# Fitting a helical minibinder to FliT

The flagellar protein FliT from Bacillaceae presents a site where nonpolar side chains lie among charged and polar ones. A binder must cover the greasy surface while offering partners to the polar groups it shields from water.

Target sequence: MNRLLPIYQLTESMKLLLLQDITLNNREEIIRLFHEKMEERGKLLEAMVPPYTEEEDELGRIVVQMNQEIEKKMNRLFMDLKNEMKQVQQQKKSTTSYSNPYKNVQGLDGMFLDQKK

Starting 65-residue binder: MKKESFMVPLLAQEVRQLILLIKIFPSSDEEDNDEKIEEAKKQLKKQIARLIELEEEVRKEEEKE

Structure prediction before any mutation:
Amino acid sequence: MNRLLPIYQLTESMKLLLLQDITLNNREEIIRLFHEKMEERGKLLEAMVPPYTEEEDELGRIVVQMNQEIEKKMNRLFMDLKNEMKQVQQQKKSTTSYSNPYKNVQGLDGMFLDQKK
Amino acid sequence: MKKESFMVPLLAQEVRQLILLIKIFPSSDEEDNDEKIEEAKKQLKKQIARLIELEEEVRKEEEKE
Repeated sequence: MNRLLPIYQLTESMKLLLLQDITLNNREEIIRLFHEKMEERGKLLEAMVPPYTEEEDELGRIVVQMNQEIEKKMNRLFMDLKNEMKQVQQQKKSTTSYSNPYKNVQGLDGMFLDQKK
Repeated sequence: MKKESFMVPLLAQEVRQLILLIKIFPSSDEEDNDEKIEEAKKQLKKQIARLIELEEEVRKEEEKE
């Protein structure tokens, strides 16, 4: 019985979740499902104690390879979320600038505190 | 006994992915984000402890060389 098989299957499904075209419509669902699979995989990892069979070693190495793609996609997702927060901040800054016609001169008062929000 | 080479990177990946997940959760403004974050932190502690045990096993193996 290969203890890595259910771990491999979960890891593959996690990879497939992140391979989807992640949009504002599906992102929260994808994150929720990924978290659920991470929880289940974490429980299965608790049973992975030596000794390991050759079959377990082989599947484990494949899981390690898949996890590299997963981490790449997770980092991309985090960066996209971070960029969205930056865009919201830029929009607020532009609105504030347009509501104050003295903004160019006011840069003297708030220049050190108002550089970037 | 020396078949743990895949487990070291595997658990290190689990740790890193849990950290990433914790950083991603705040993008959701749901009430239960705090519970999800705390649960992920508990899992992180478990996997870090496991990783420390495996790193000690690797160090013992290197001492035999």

All structures and binding outcomes here come from computation, and none has been measured.

The binder's first helix runs along the site, with Phe6 near the target's Tyr52, Glu14 beside the target's Arg41, and Ile24 against the target's Phe78. A loop leads into its second helix. Each candidate changes the running best, initially this starting design.

## R16K

As long as R16K is included, the binder is predicted to track the running best closely. In the first helix, lysine keeps arginine's salt bridge to the target's Glu71, so either positive side chain seems to serve. The change is not kept.

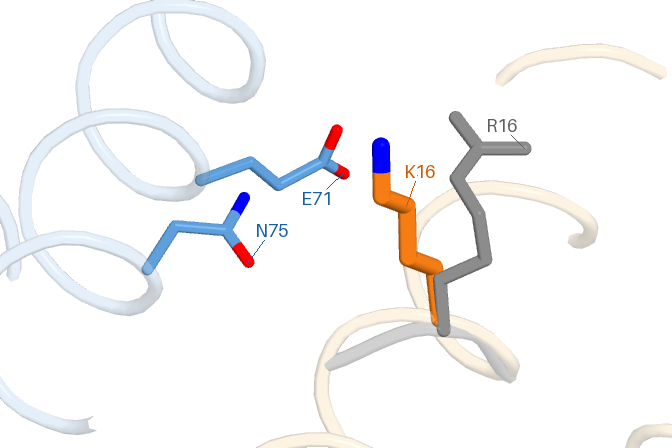
R16K near the target's Glu71 and Asn75, with the old side chain gray, the new one orange and target residues blue. Each close-up shows one of several predicted models, with close polar atoms joined by dashes; some don't hold up in repeat predictions, and the text doesn't count them.

## F6Y/E14D

F6Y/E14D is likely a wash for predicted binding. Tyr6 retains phenylalanine's contacts with the target's Leu4, Tyr52, Glu56, Asp57 and Gly60, and adds Met48. Asp14, though shorter than glutamate, still pairs with the target's Arg41. Both first-helix changes preserve the original chemistry, and neither is carried forward.

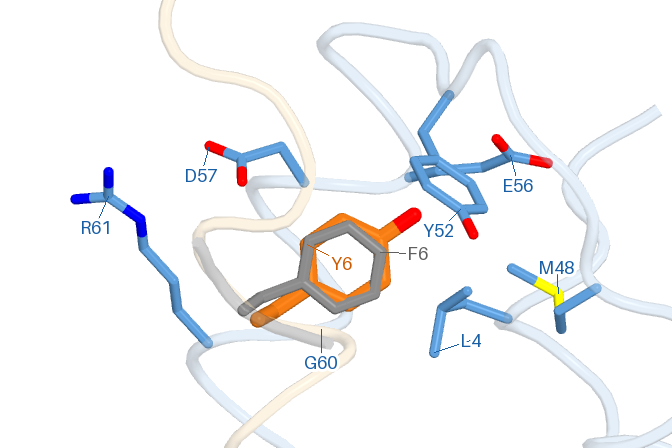
F6Y among the target's Leu4, Met48, Tyr52, Asp57 and Gly60.

## Q13K/E14W

The Q13K/E14W variant's modelled affinity probably sinks below the running best. The binder adopts a different pose. Gln13 had hydrogen bonded to the target's Asn67 and Val64 backbone, whereas Lys13 meets the target's His35 and Glu39. Trp14 gives up the salt bridge to the target's Arg41 and settles around Phe34, Met38 and Ile70. Losing these polar links may unseat the helix, though the two changes cannot be judged separately. Both are dropped.

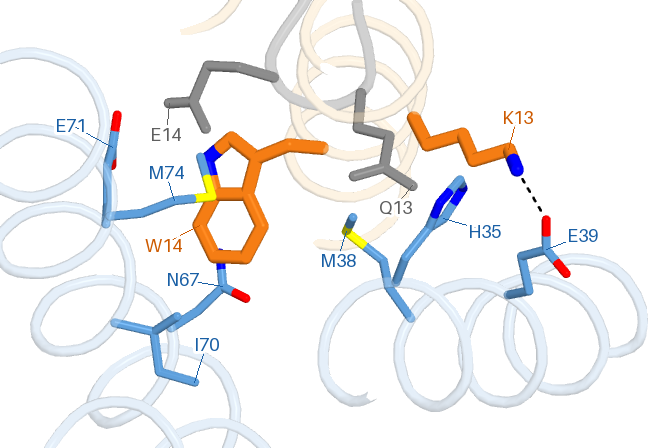
E14W and Q13K near the target's His35, Met38, Glu39 and Ile70, with the old binder laid onto the new pose.

## E30M

With E30M included, the binder is expected to outbind the running best. Glu30, in the loop, had no lasting contact, but methionine lies against the target's Glu28, Ile31 and Arg32. Its flexible nonpolar chain plausibly covers the isoleucine and the carbon stems of the charged residues, extending the interface. This candidate becomes the running best.

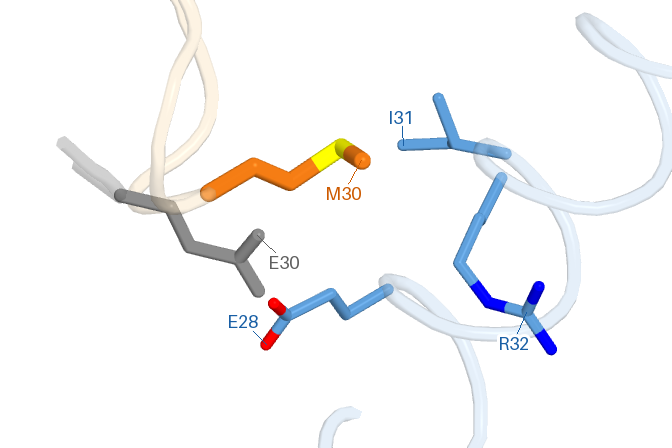
E30M beside the target's Glu28, Ile31 and Arg32, with the old binder laid onto the new pose.

## F6I/Q17R

F6I/Q17R is likely a large setback for predicted binding. Ile6 still reaches the target's Tyr52 but loses Leu4 and Asp57. In the middle of the first helix, Gln17 had hydrogen bonded to the target's Arg41 and Asn67. Arg17 keeps only the latter bond and brings positive charge close to that arginine. The missing ring, the repulsion or both could be responsible, and the pair is discarded.

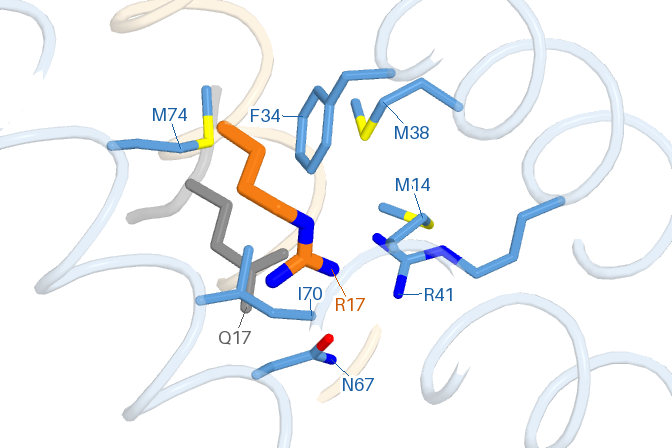
Q17R near the target's Met38, Arg41, Asn67 and Met74.

## L18A/L21Y

The L18A/L21Y variant's computed affinity probably falls below the running best. Both sites are in the first helix. Ala18 only grazes the target's Met38, which leucine had covered. Tyr21 hydrogen bonds to the target's His35 but loses leucine's contacts with Phe34 and Met74. The new bond apparently does not repay the lost nonpolar fit, so both leucines stay.

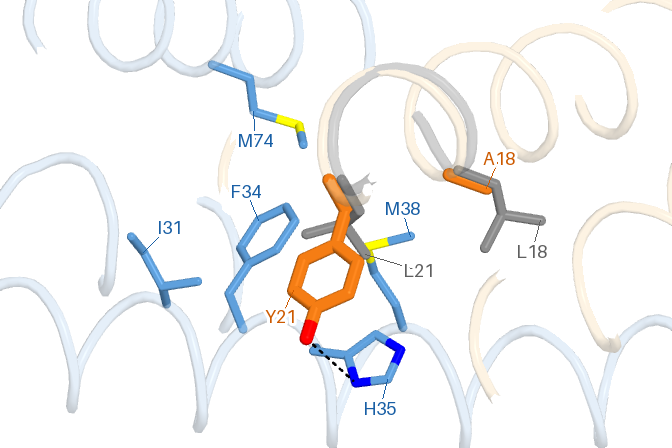
L21Y and L18A near the target's Phe34, His35, Met38 and Met74.

## E39D/R50F

With E39D/R50F in the second helix, the binder is predicted to keep pace with the running best. Asp39 touches the target's His35 but, like the glutamate it replaces, sits near the target's own negative Glu39. Phe50 trades arginine's hydrogen bonds to the target backbone for contact with Met48 and Val49. The exchange may simply be even, and it is not retained.

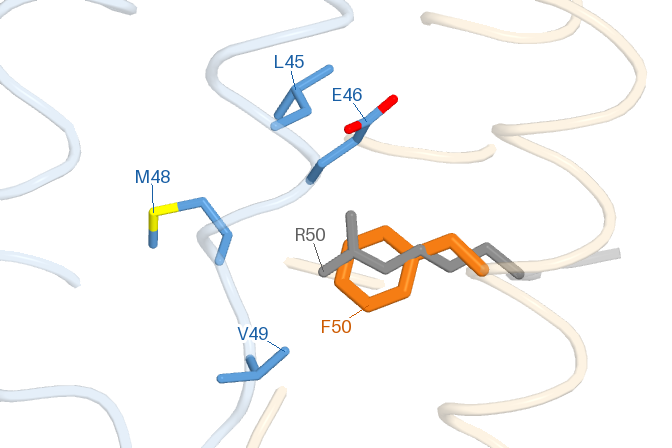
R50F near the target's Leu45, Glu46, Met48 and Val49.

## S5T/Q47R

S5T/Q47R is likely a wash in the model. Near the binder's N terminus, Thr5 makes firmer contact with the target's Tyr52 than serine did. In the second helix, Gln47 only skimmed the target's Gly42, while Arg47 hydrogen bonds to its backbone and pairs with the target's Glu46. Polar contacts at an edge may gain little because water competes for them. The running best stands.

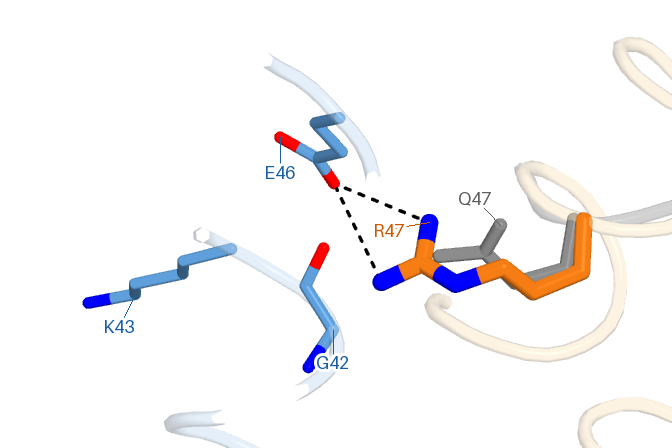
Q47R near the target's Gly42, Lys43 and Glu46.

## S27A/K36L

The S27A/K36L variant's predicted affinity probably rises above the running best. Ala27, late in the first helix, touches the target's Leu81 as serine did. In the second helix, Leu36 is looser against the target's His35 than lysine was. Elsewhere, the binder's Ser28 reaches that same Leu81, and its Asp32 pairs with the target's Arg32. Alanine's preference for helices, or removing positive charge near that arginine, might help. Both changes are carried forward.

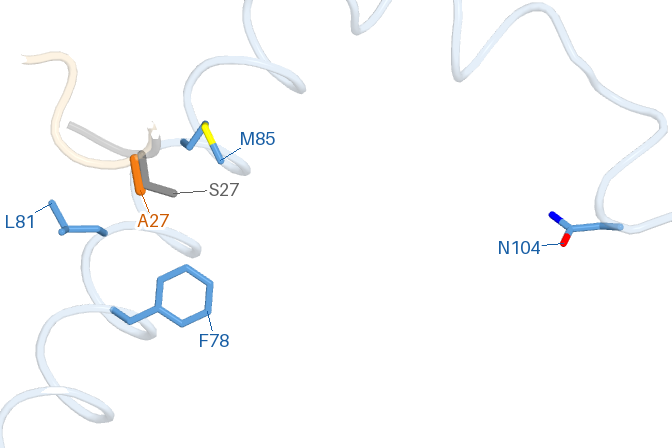
S27A near the target's Phe78, Leu81 and Met85.

## S28A/E35K

As long as S28A/E35K is included, the binder is expected to outbind the running best. Ala28, at the end of the first helix, keeps serine's contact with the target's Leu81, a natural partner for a methyl group. Second-helix position 35 makes no lasting target contact before or after. The binder's Glu31 gains a backbone hydrogen bond to the target's Glu28, although their charges are alike. The contacts do not settle which change helps, and both join the running best.

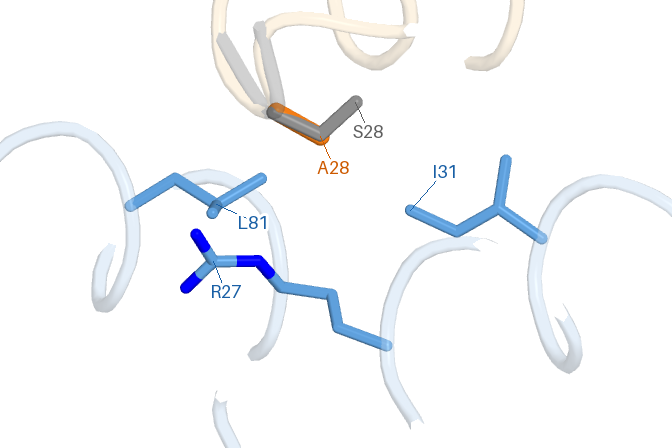
S28A near the target's Arg27, Ile31 and Leu81.

## Q43R

Q43R is likely a wash for computed binding. Gln43, in the second helix, only brushed the target's Glu39 and Glu46, and arginine forms salt bridges with both. The cost of shedding water and ordering a long side chain may cancel the attraction. Glutamine stays.

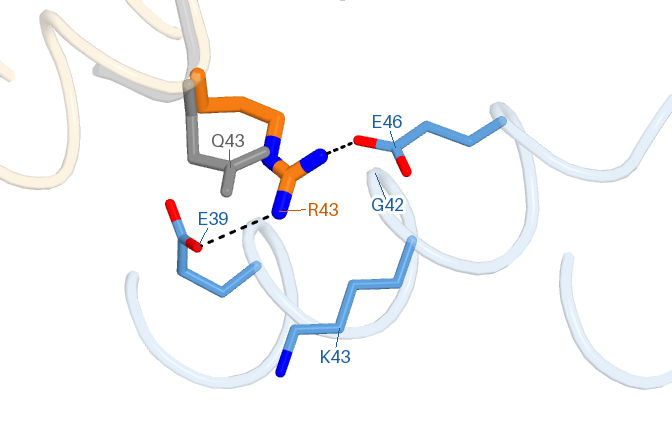
Q43R near the target's Glu39, Gly42 and Glu46.

## R50L

The R50L variant's predicted affinity probably stays level with the running best. Leucine loses arginine's hydrogen bond to the target's Met48 backbone and rests against Glu46 instead. Together with the earlier phenylalanine, this suggests a tolerant position. The change is set aside.

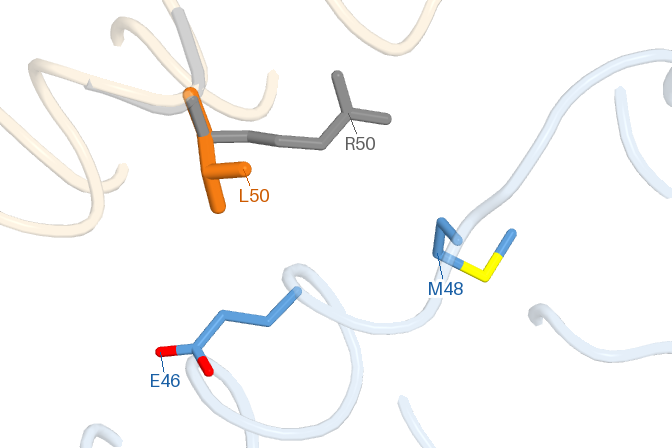
R50L beside the target's Glu46 and Met48.

## L21F/F25H

With L21F/F25H included, the binder is predicted to underperform the running best by a wide margin. Leu21 fitted among the target's Phe34, His35, Met38 and Met74, but phenylalanine keeps only His35. One helical turn along, Phe25 had covered the target's Ile31 and His35, while histidine scarcely reaches Ile31. As with tyrosine, a ring at position 21 seems to fit poorly, though His25 may share the blame. Neither change is kept.

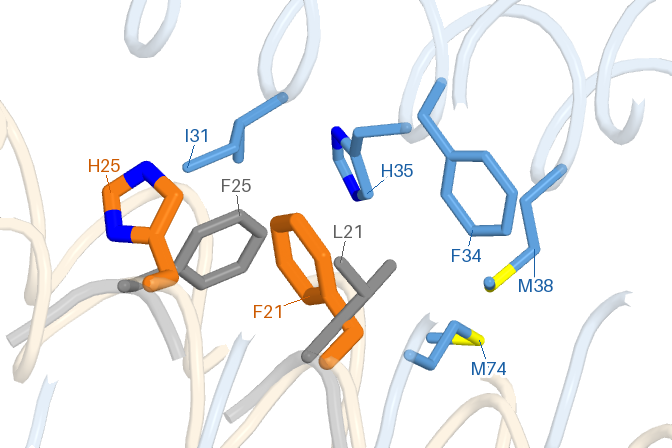
L21F and F25H near the target's Ile31, Phe34, His35, Met38 and Met74.

## A40T/E57Q

A40T/E57Q is likely a wash in the predictions. Thr40 hydrogen bonds to the target's His35, which alanine hardly reached. Farther down the second helix, position 57 stays out of the interface as either residue. The added bond brings no evident gain, and the running best is unchanged.

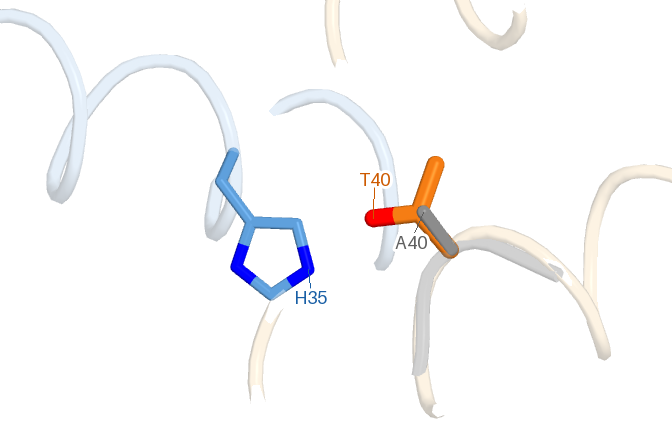
A40T beside the target's His35.

## F6Q/E39I

The F6Q/E39I variant's modelled affinity probably sinks far below the running best. The pose shifts, and Gln6 holds none of phenylalanine's contacts around the target's Tyr52. Ile39 removes the like-charge pairing with the target's Glu39 but also loses a hydrogen bond to His35. Both candidates lacking a ring at position 6 fare badly, which suggests an aromatic anchor, although each carries a second change. The pair is dropped.

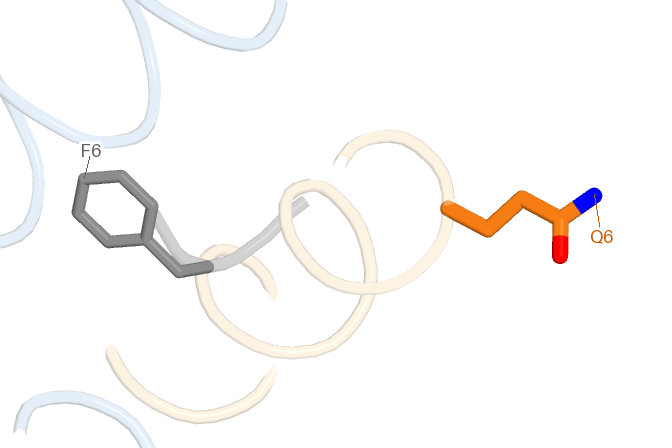
F6Q with the old binder laid onto the new pose, where no target residue is close enough to be drawn.

## F25L

With F25L included, the binder is expected to track the running best closely. Leucine makes only faint contact with the target's Ile31 and His35, where phenylalanine sat firmly. The ring thus seems dispensable, which points toward position 21 in the L21F/F25H result without clearing histidine. Phe25 is retained.

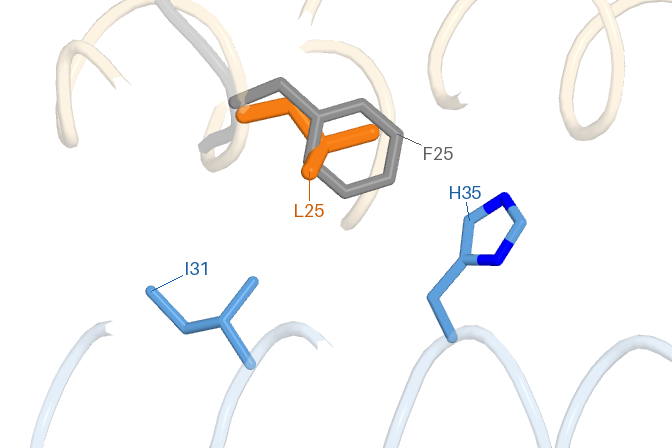
F25L near the target's Ile31 and His35.

## E14L/D32E

E14L/D32E is likely a large setback for predicted binding. The binder takes a different pose, with Leu14 near the target's Phe34, Met38 and Ile70 and the salt bridge to Arg41 gone. In the loop, Glu32 loses aspartate's slight contact with the target's Arg32. Leucine echoes tryptophan at position 14, whereas aspartate preserved the pose, so the negative charge probably helps hold the helix in place. Both changes are discarded.

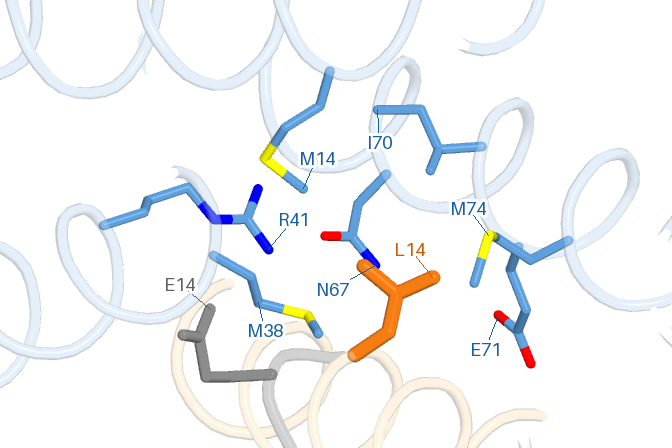
E14L near the target's Met38, Arg41, Asn67 and Ile70.

## What FliT wants from a binder

The best design carries S27A/S28A/E30M/E35K/K36L. It is predicted to bind far better than the start, with a confidently modelled interface.

Final sequence: MKKESFMVPLLAQEVRQLILLIKIFPAADMEDNDKLIEEAKKQLKKQIARLIELEEEVRKEEEKE

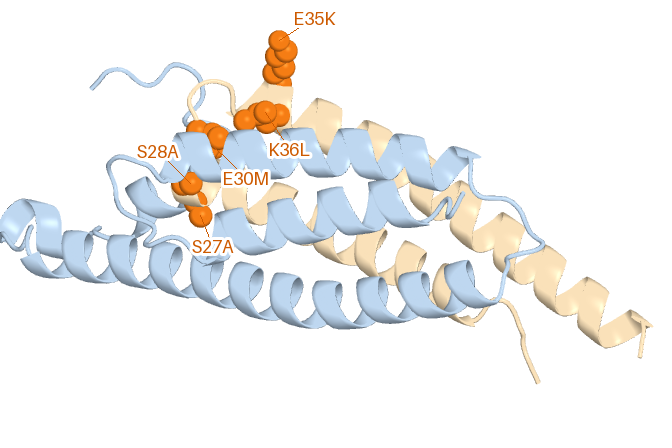
The final complex, with the target pale blue, the binder pale orange and side chains that differ from the start as orange spheres.

The first helix carries most of the interface. Mostly on the evidence of paired changes, the predictions favor an aromatic ring at binder position 6, an acid at 14 facing the target's Arg41, hydrogen-bonding glutamines at 13 and 17, and leucines at 18 and 21 against the target's Met38. Either arginine or lysine suits position 16.

The predicted gains lie in and around the loop. Methionine at 30 is the only one isolated, while the alanines at 27 and 28 beside the target's Leu81 share credit with Leu36 and Lys35.

The predictions argue against nonpolar residues at 14, rings at 21, losing the ring at 6, and positive charge beside the target's Arg41. Extra salt bridges and hydrogen bonds from the second helix appear to add little.